Student: The target is a glycosyl hydrolase family 28-related protein from Paenibacillus, possibly one domain of it: MKATKLACNEALPFDMPEVELPVFPDCTFNIADFGAIGDGLSDNTEAFASAIEGCASQGGGTVLIPAGLWLTGPIRLQSGIRLHAEAGALVMFSAN

The starting binder is a nanobody, numbered sequentially along its chain: QVQLQESGGGLVQPGGSLRLSCAASGFNVYYFAMGWFRQAPGKEREFVAASIPIRGSTNYADSVKGRFTISTDNAKNTVYLQMNSLNSGDTAVYYCAARYGNSGDVSDPENYHYWGQGTQVTVSS

Modelled complex:
Amino acid sequence: MKATKLACNEALPFDMPEVELPVFPDCTFNIADFGAIGDGLSDNTEAFASAIEGCASQGGGTVLIPAGLWLTGPIRLQSGIRLHAEAGALVMFSAN
Amino acid sequence: QVQLQESGGGLVQPGGSLRLSCAASGFNVYYFAMGWFRQAPGKEREFVAASIPIRGSTNYADSVKGRFTISTDNAKNTVYLQMNSLNSGDTAVYYCAARYGNSGDVSDPENYHYWGQGTQVTVSS
């Protein structure tokens, strides 16, 4: 059940506001569209950052990591960002 | 609540100039491909120009190359189209558009996710 808004389920032991799942746009911020190269050698730190910042700037969404070997430095997630790795995707973090 | 709002259209004589603006809100233009498209009555929407600010790159349709210049002001979150040497073939509604990503084909309108309402440019003697 995909949710524009999703009320979960059963009553809670206290009055808790209904949690709405984020509505993710149909668009996906694929790191390859931001210049990432999945060869296990290229540094993708800026591509990840660009995809995340672009996604965050419009209110969040999905950042997609397609199949491939993705070398990167630290990734800084932001509120409302879903990082989704496809089958065959490996994210490798550089020692630097 | 992404919004794109075009302005700067109007009536101009052949050979004249206009500068269109596209004020963006709800996203940061720096991380998107930003494009200008136009549509004349009875014709399909056609590509005019695109900018990819993070890459510092621009692309132009052959029909406007050398006459039009796309630029961005990241501090104002605004994209501009400077149109010089206008002729009657430039008469159209001009649309600002944005797409996710900073690579791929920027000239295909089907790849753009957000669109403004358009501003009319009329070139007449």

Tutor: Every structure and binding outcome here is computed rather than measured.

Student: What do isoleucine in place of the binder's Gly26 and phenylalanine in place of Gly101 do to affinity? Gly26, in CDR1, grazes target Ser57 and Gln58, and Gly101, in CDR3, grazes target Asp33 and Phe34.

Tutor: They reduce predicted affinity, and no reliable pose emerges. Either side chain might crowd a spot where glycine fits.

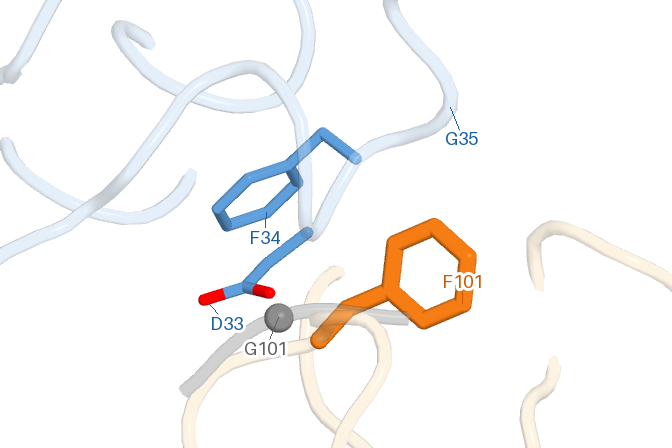
Phenylalanine in place of Gly101, overlaid on the parent pose near target Asp33 and Phe34, with the old residue gray, the new orange and the target blue. In every panel, a dashed line is a polar contact in that particular model; the discussion ignores those that don't recur across predictions.

Student: Binder Pro53, in CDR2, has no stable target contact. Does a variant with tyrosine in its place lose affinity?

Tutor: No, predicted affinity is about the same. Tyrosine finds no stable partner either, and the parent sequence stays.

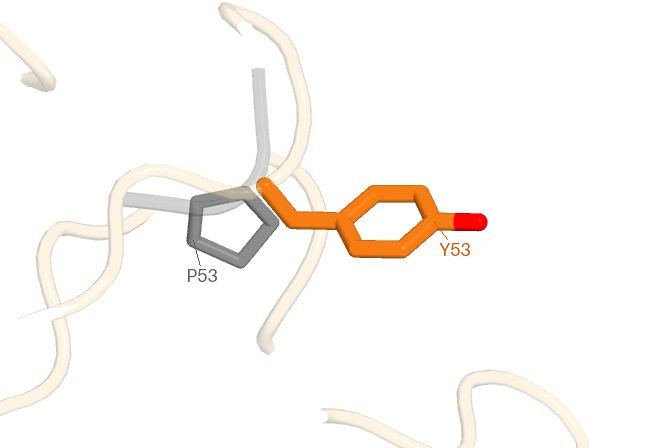
Tyrosine in place of Pro53, with no target residue close enough to show.

Student: Binder Tyr31, in CDR1, rests against Glu53 and Gly54 on a target helix. How does tryptophan in its place look?

Tutor: Very poor; predicted binding deteriorates sharply, with no dependable pose. Gly54 offers a flat patch for a ring, but the larger indole may not fit.

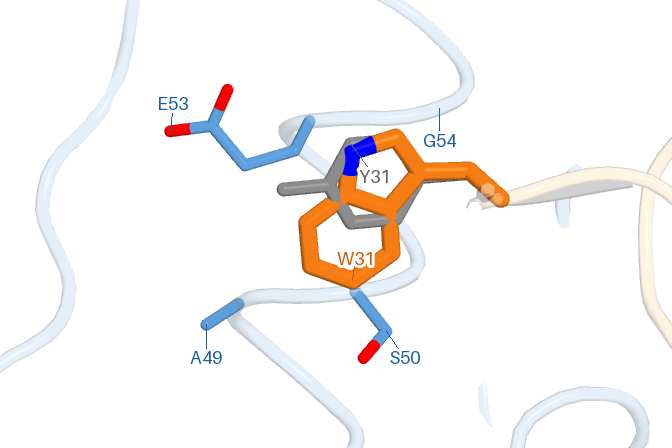
Tryptophan in place of Tyr31, overlaid on the parent pose near target Ser50, Glu53 and Gly54.

Student: Suppose we put arginine in place of that same Tyr31. Would that be an upgrade?

Tutor: No, a predicted downgrade, and the pose is uncertain. Arginine could in principle pair with target Glu53, but the site seems to prefer tyrosine's size and shape.

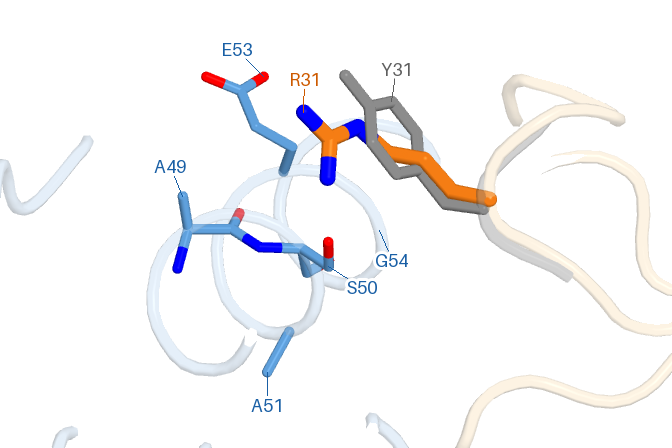
Arginine in place of Tyr31, overlaid on the parent pose near target Ser50, Glu53 and Gly54.

Student: Explain what valine in place of binder Phe32 and asparagine in place of Ser103 do. Phe32 lies against target Phe29 and Gly54, while Ser103 hydrogen-bonds to the backbone of target Ala32 and Asp33.

Tutor: They severely impair predicted binding, leaving no trustworthy pose. Lost aromatic packing, disrupted hydrogen bonds or both could be responsible.

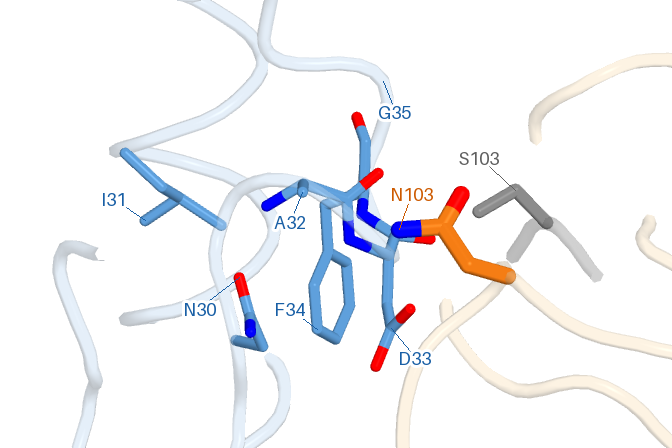
Asparagine in place of Ser103, overlaid on the parent pose near target Ala32 and Asp33.

Student: What does tryptophan in place of Tyr31 do to affinity alongside methionine in place of binder Arg55, which skims target Gly35?

Tutor: The pair greatly reduces predicted affinity, and the pose is unresolved. Tryptophan alone does similar damage, so we learn little about methionine.

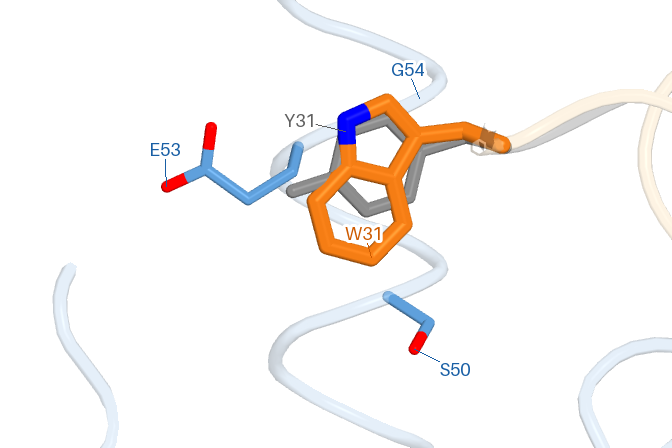
Tryptophan in place of Tyr31, overlaid on the parent pose beside target Ser50, Glu53 and Gly54.

Student: Binder Arg99, in CDR3, lacks a stable target contact. Does the variant with alanine in its place lose affinity?

Tutor: No, it gains predicted affinity and becomes the parent sequence. Alanine makes no stable contact either, but binder Arg55 and Ser103 gain hydrogen bonds to target Asp33. Meanwhile, binder Phe32 leaves target Gly54, and binder Asn102 loses its backbone-to-backbone bond with Asp33 and its packing against Phe34. Removing the long, charged side chain may let the loops resettle.

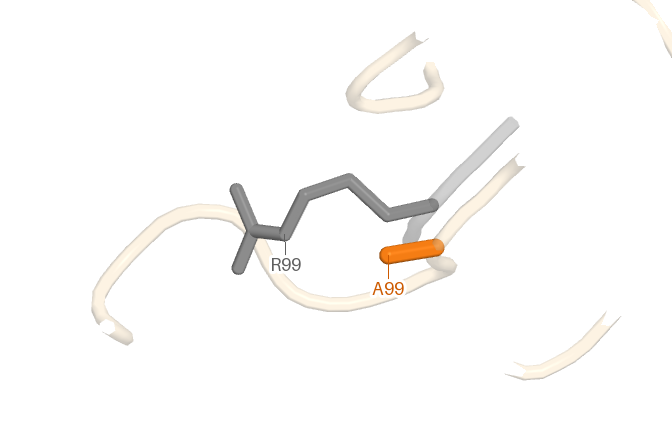
Alanine in place of Arg99, with no target residue close enough to show.

Student: On this parent sequence, how does tyrosine in place of Pro53 look? The proline still has no stable partner.

Tutor: Poor; predicted binding deteriorates. Tyrosine finds no partner either. Binder Tyr100 gains a hydrogen bond to the backbone of target Asp26, but Ser103 loses one to target Asp33, suggesting an unhelpful loop shift.

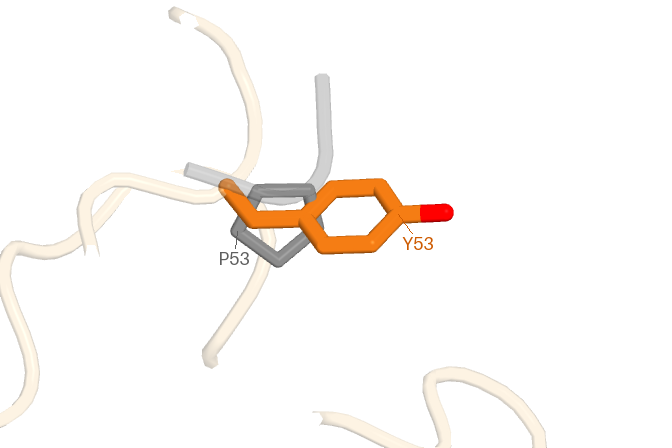
Tyrosine in place of Pro53 in the Ala99 binder, with no target residue near enough to show.

Student: Suppose threonine goes in place of binder Gly26, at the fringe of target Ser57 and Gln58. Is that an upgrade?

Tutor: No, a predicted downgrade. Threonine grazes the same residues, so contacts don't explain it. The loop may need glycine's backbone freedom.

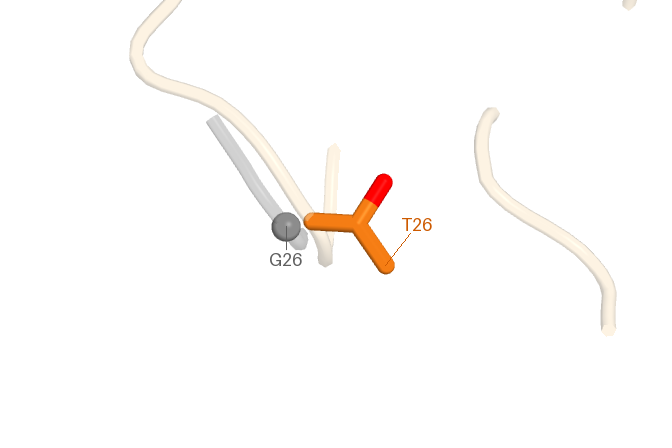
Threonine in place of Gly26, with no target residue close enough to show.

Student: Explain the effect of serine in place of binder Phe27, which leans on target Gln58, with leucine in place of Gly101, which brushes target Asp33.

Tutor: They badly impair predicted binding, and no credible pose remains. Serine gives up a broad packing surface and leucine may crowd the target, but their effects can't be separated.

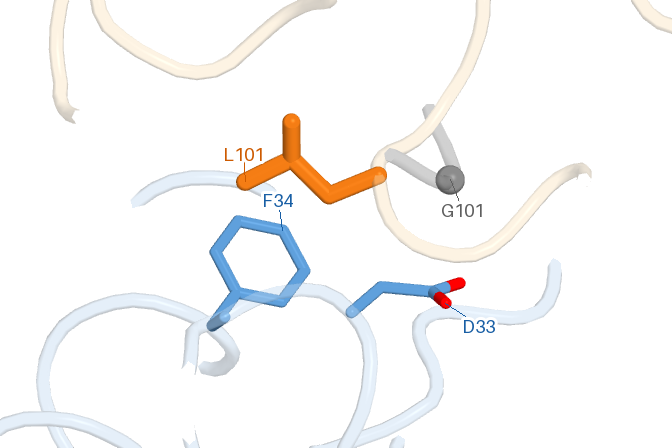
Leucine in place of Gly101, overlaid on the parent pose near target Asp33 and Phe34.

Student: Binder Asn102 sits against target Asp33 and hydrogen-bonds to its backbone. What does alanine in its place do to affinity?

Tutor: It leaves predicted affinity about the same. Alanine only grazes Asp33, and binder Ser103 loses a backbone hydrogen bond to it, so those contacts seem dispensable here. The parent sequence keeps asparagine.

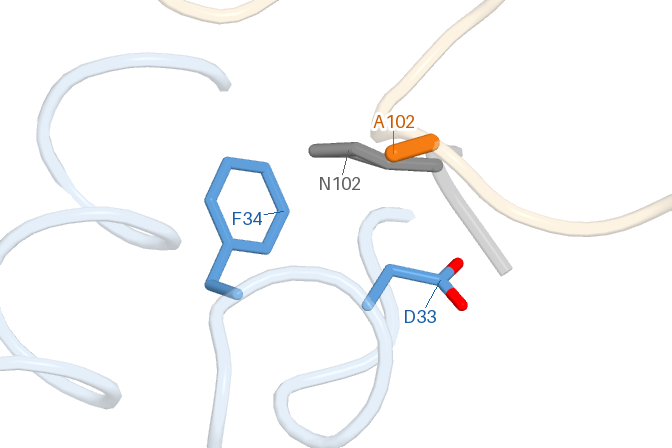
Alanine in place of Asn102, beside target Asp33 and Phe34.

Student: Does a variant with threonine in place of binder Ala33, a CDR1 residue without stable target contact, lose affinity?

Tutor: No, predicted affinity is preserved. Threonine also stays clear of the target and is not carried forward.

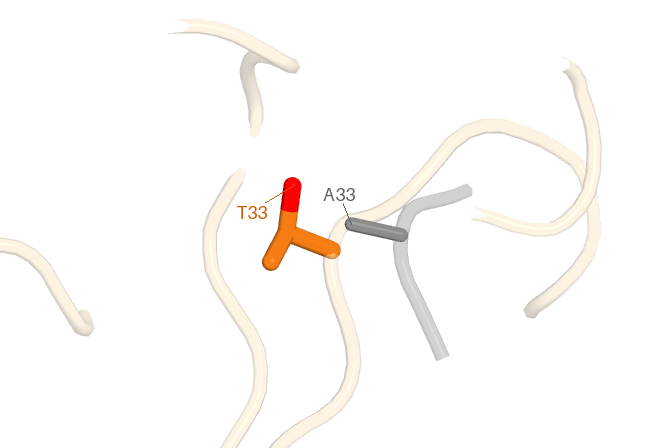
Threonine in place of Ala33, with no target residue close enough to show.

Student: How does tyrosine in place of the unpartnered Pro53 look with proline in place of binder Ser103, which hydrogen-bonds to target Asp33?

Tutor: Poor; predicted binding deteriorates, and neither new residue holds a target contact. Proline lacks serine's hydroxyl and backbone NH, but tyrosine alone also hurts this parent sequence, so proline's share is unclear.

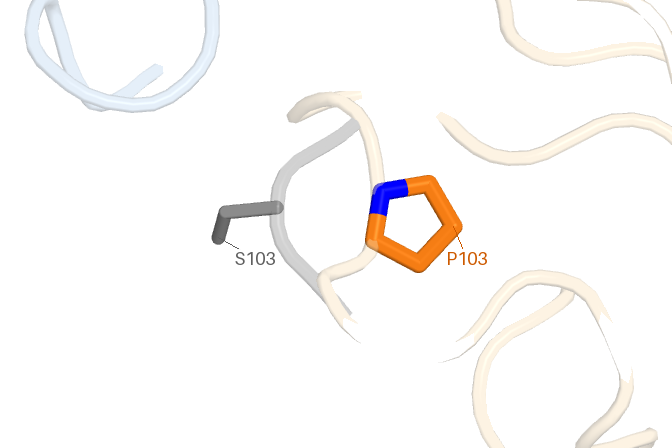
Proline in place of Ser103, with the old binder overlaid on the new pose and no target residue near enough to show.

Student: Suppose we combine threonine in place of Ala33 with proline in place of binder Tyr100, which lies against target Cys27 and Phe29. Would that be an upgrade?

Tutor: Yes, a large predicted upgrade, and both enter the parent sequence. Proline keeps those contacts and adds target Phe34, while threonine still has none. Binder His113 now packs against and hydrogen-bonds to target Asp26, and Asn102 regains its backbone-to-backbone bond with target Asp33. Binder Arg55 and Ser103 each lose a bond to Asp33, and Phe32 loses contact with target Gln58.

Since threonine alone changes little, proline is the likelier cause, though the two may cooperate. Its compact, nonpolar ring plausibly suits this hydrophobic patch and stiffens CDR3.

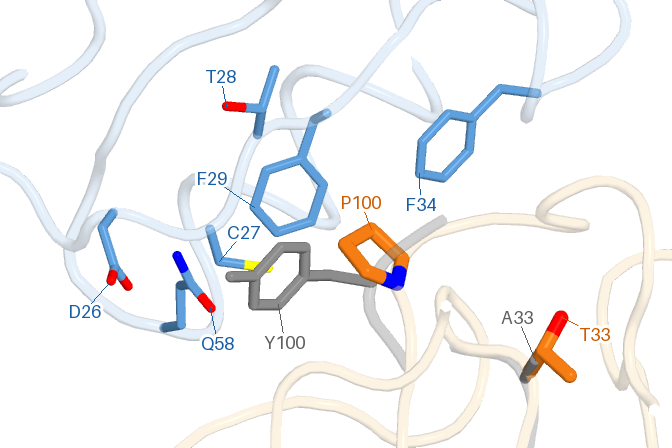
Proline in place of Tyr100 and threonine in place of Ala33, with target Asp26, Cys27, Phe29 and Phe34.

Student: Explain what tyrosine in place of Pro53 does now, with that proline still lacking a stable contact.

Tutor: It enhances predicted binding and joins the parent sequence. Tyrosine packs against target Phe34 and hydrogen-bonds to target Ser50, suiting a site with both aromatic and polar groups. The preceding substitutions probably bring that site within reach, which would explain why the same tyrosine is neutral or harmful earlier.

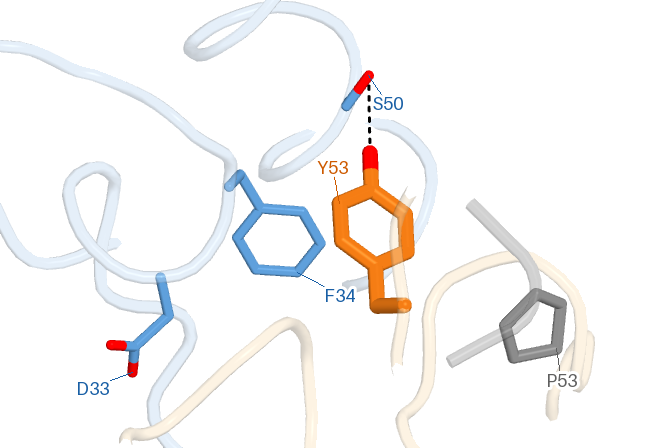
Tyrosine in place of Pro53 near target Phe34 and Ser50, with the old binder overlaid on the new pose.

Student: What do arginine in place of binder Asn28 and tyrosine in place of Gly101 do to affinity? Asn28 hydrogen-bonds through its backbone to target Ser57, and Gly101 skims target Asp33 and Phe34.

Tutor: They greatly reduce predicted affinity, with no reliable pose. Crowding at position 101 would fit the other variants there, but each also carries a second substitution.

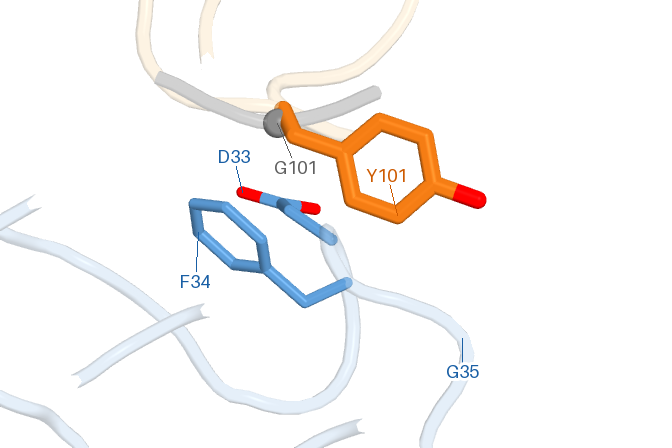
Tyrosine in place of Gly101, overlaid on the parent pose near target Asp33 and Phe34.

Student: Which design is best overall?

Tutor: The one with Thr33, Tyr53, Ala99 and Pro100, predicted to bind far better than the start and with a confidently modelled interface: QVQLQESGGGLVQPGGSLRLSCAASGFNVYYFTMGWFRQAPGKEREFVAASIYIRGSTNYADSVKGRFTISTDNAKNTVYLQMNSLNSGDTAVYYCAAAPGNSGDVSDPENYHYWGQGTQVTVSS

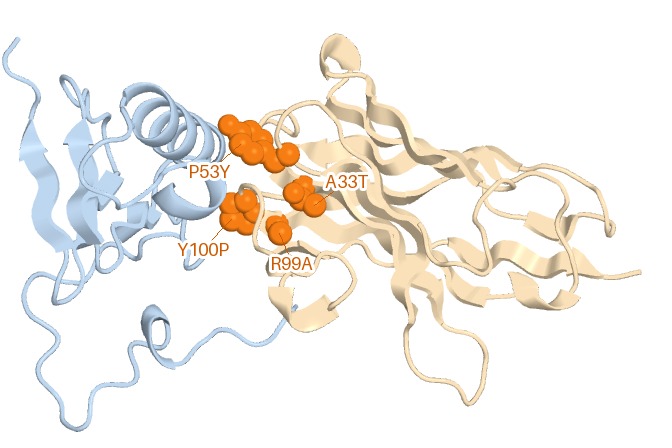
The final complex, with the target pale blue, the binder pale orange and the side chains that differ from the start as orange spheres.

Student: What does this target want from a binder?

Tutor: The predictions favor rings against its hydrophobic patch: binder Pro100 on target Cys27, Phe29 and Phe34, binder Phe32 on Phe29 and, once Thr33 and Pro100 are present, binder Tyr53 between Phe34 and Ser50. Along the target helix, they favor binder Tyr31 over Ser50, Glu53 and Gly54, with binder Phe27 against Gln58.

Hydrogen bonds complete the modelled interface: binder His113 to target Asp26, Tyr114 to Gln58, and the backbones of Asn28 and Asn102 to Ser57 and Asp33 respectively. Away from the target, alanine is preferred to arginine at binder position 99.

The predictions argue against replacing binder Tyr31 with tryptophan or arginine, or Gly26 with threonine. Less certainly, because the evidence comes from paired substitutions, they discourage adding bulk at Gly101, shrinking Phe27 or Phe32, and changing Asn28 or Ser103.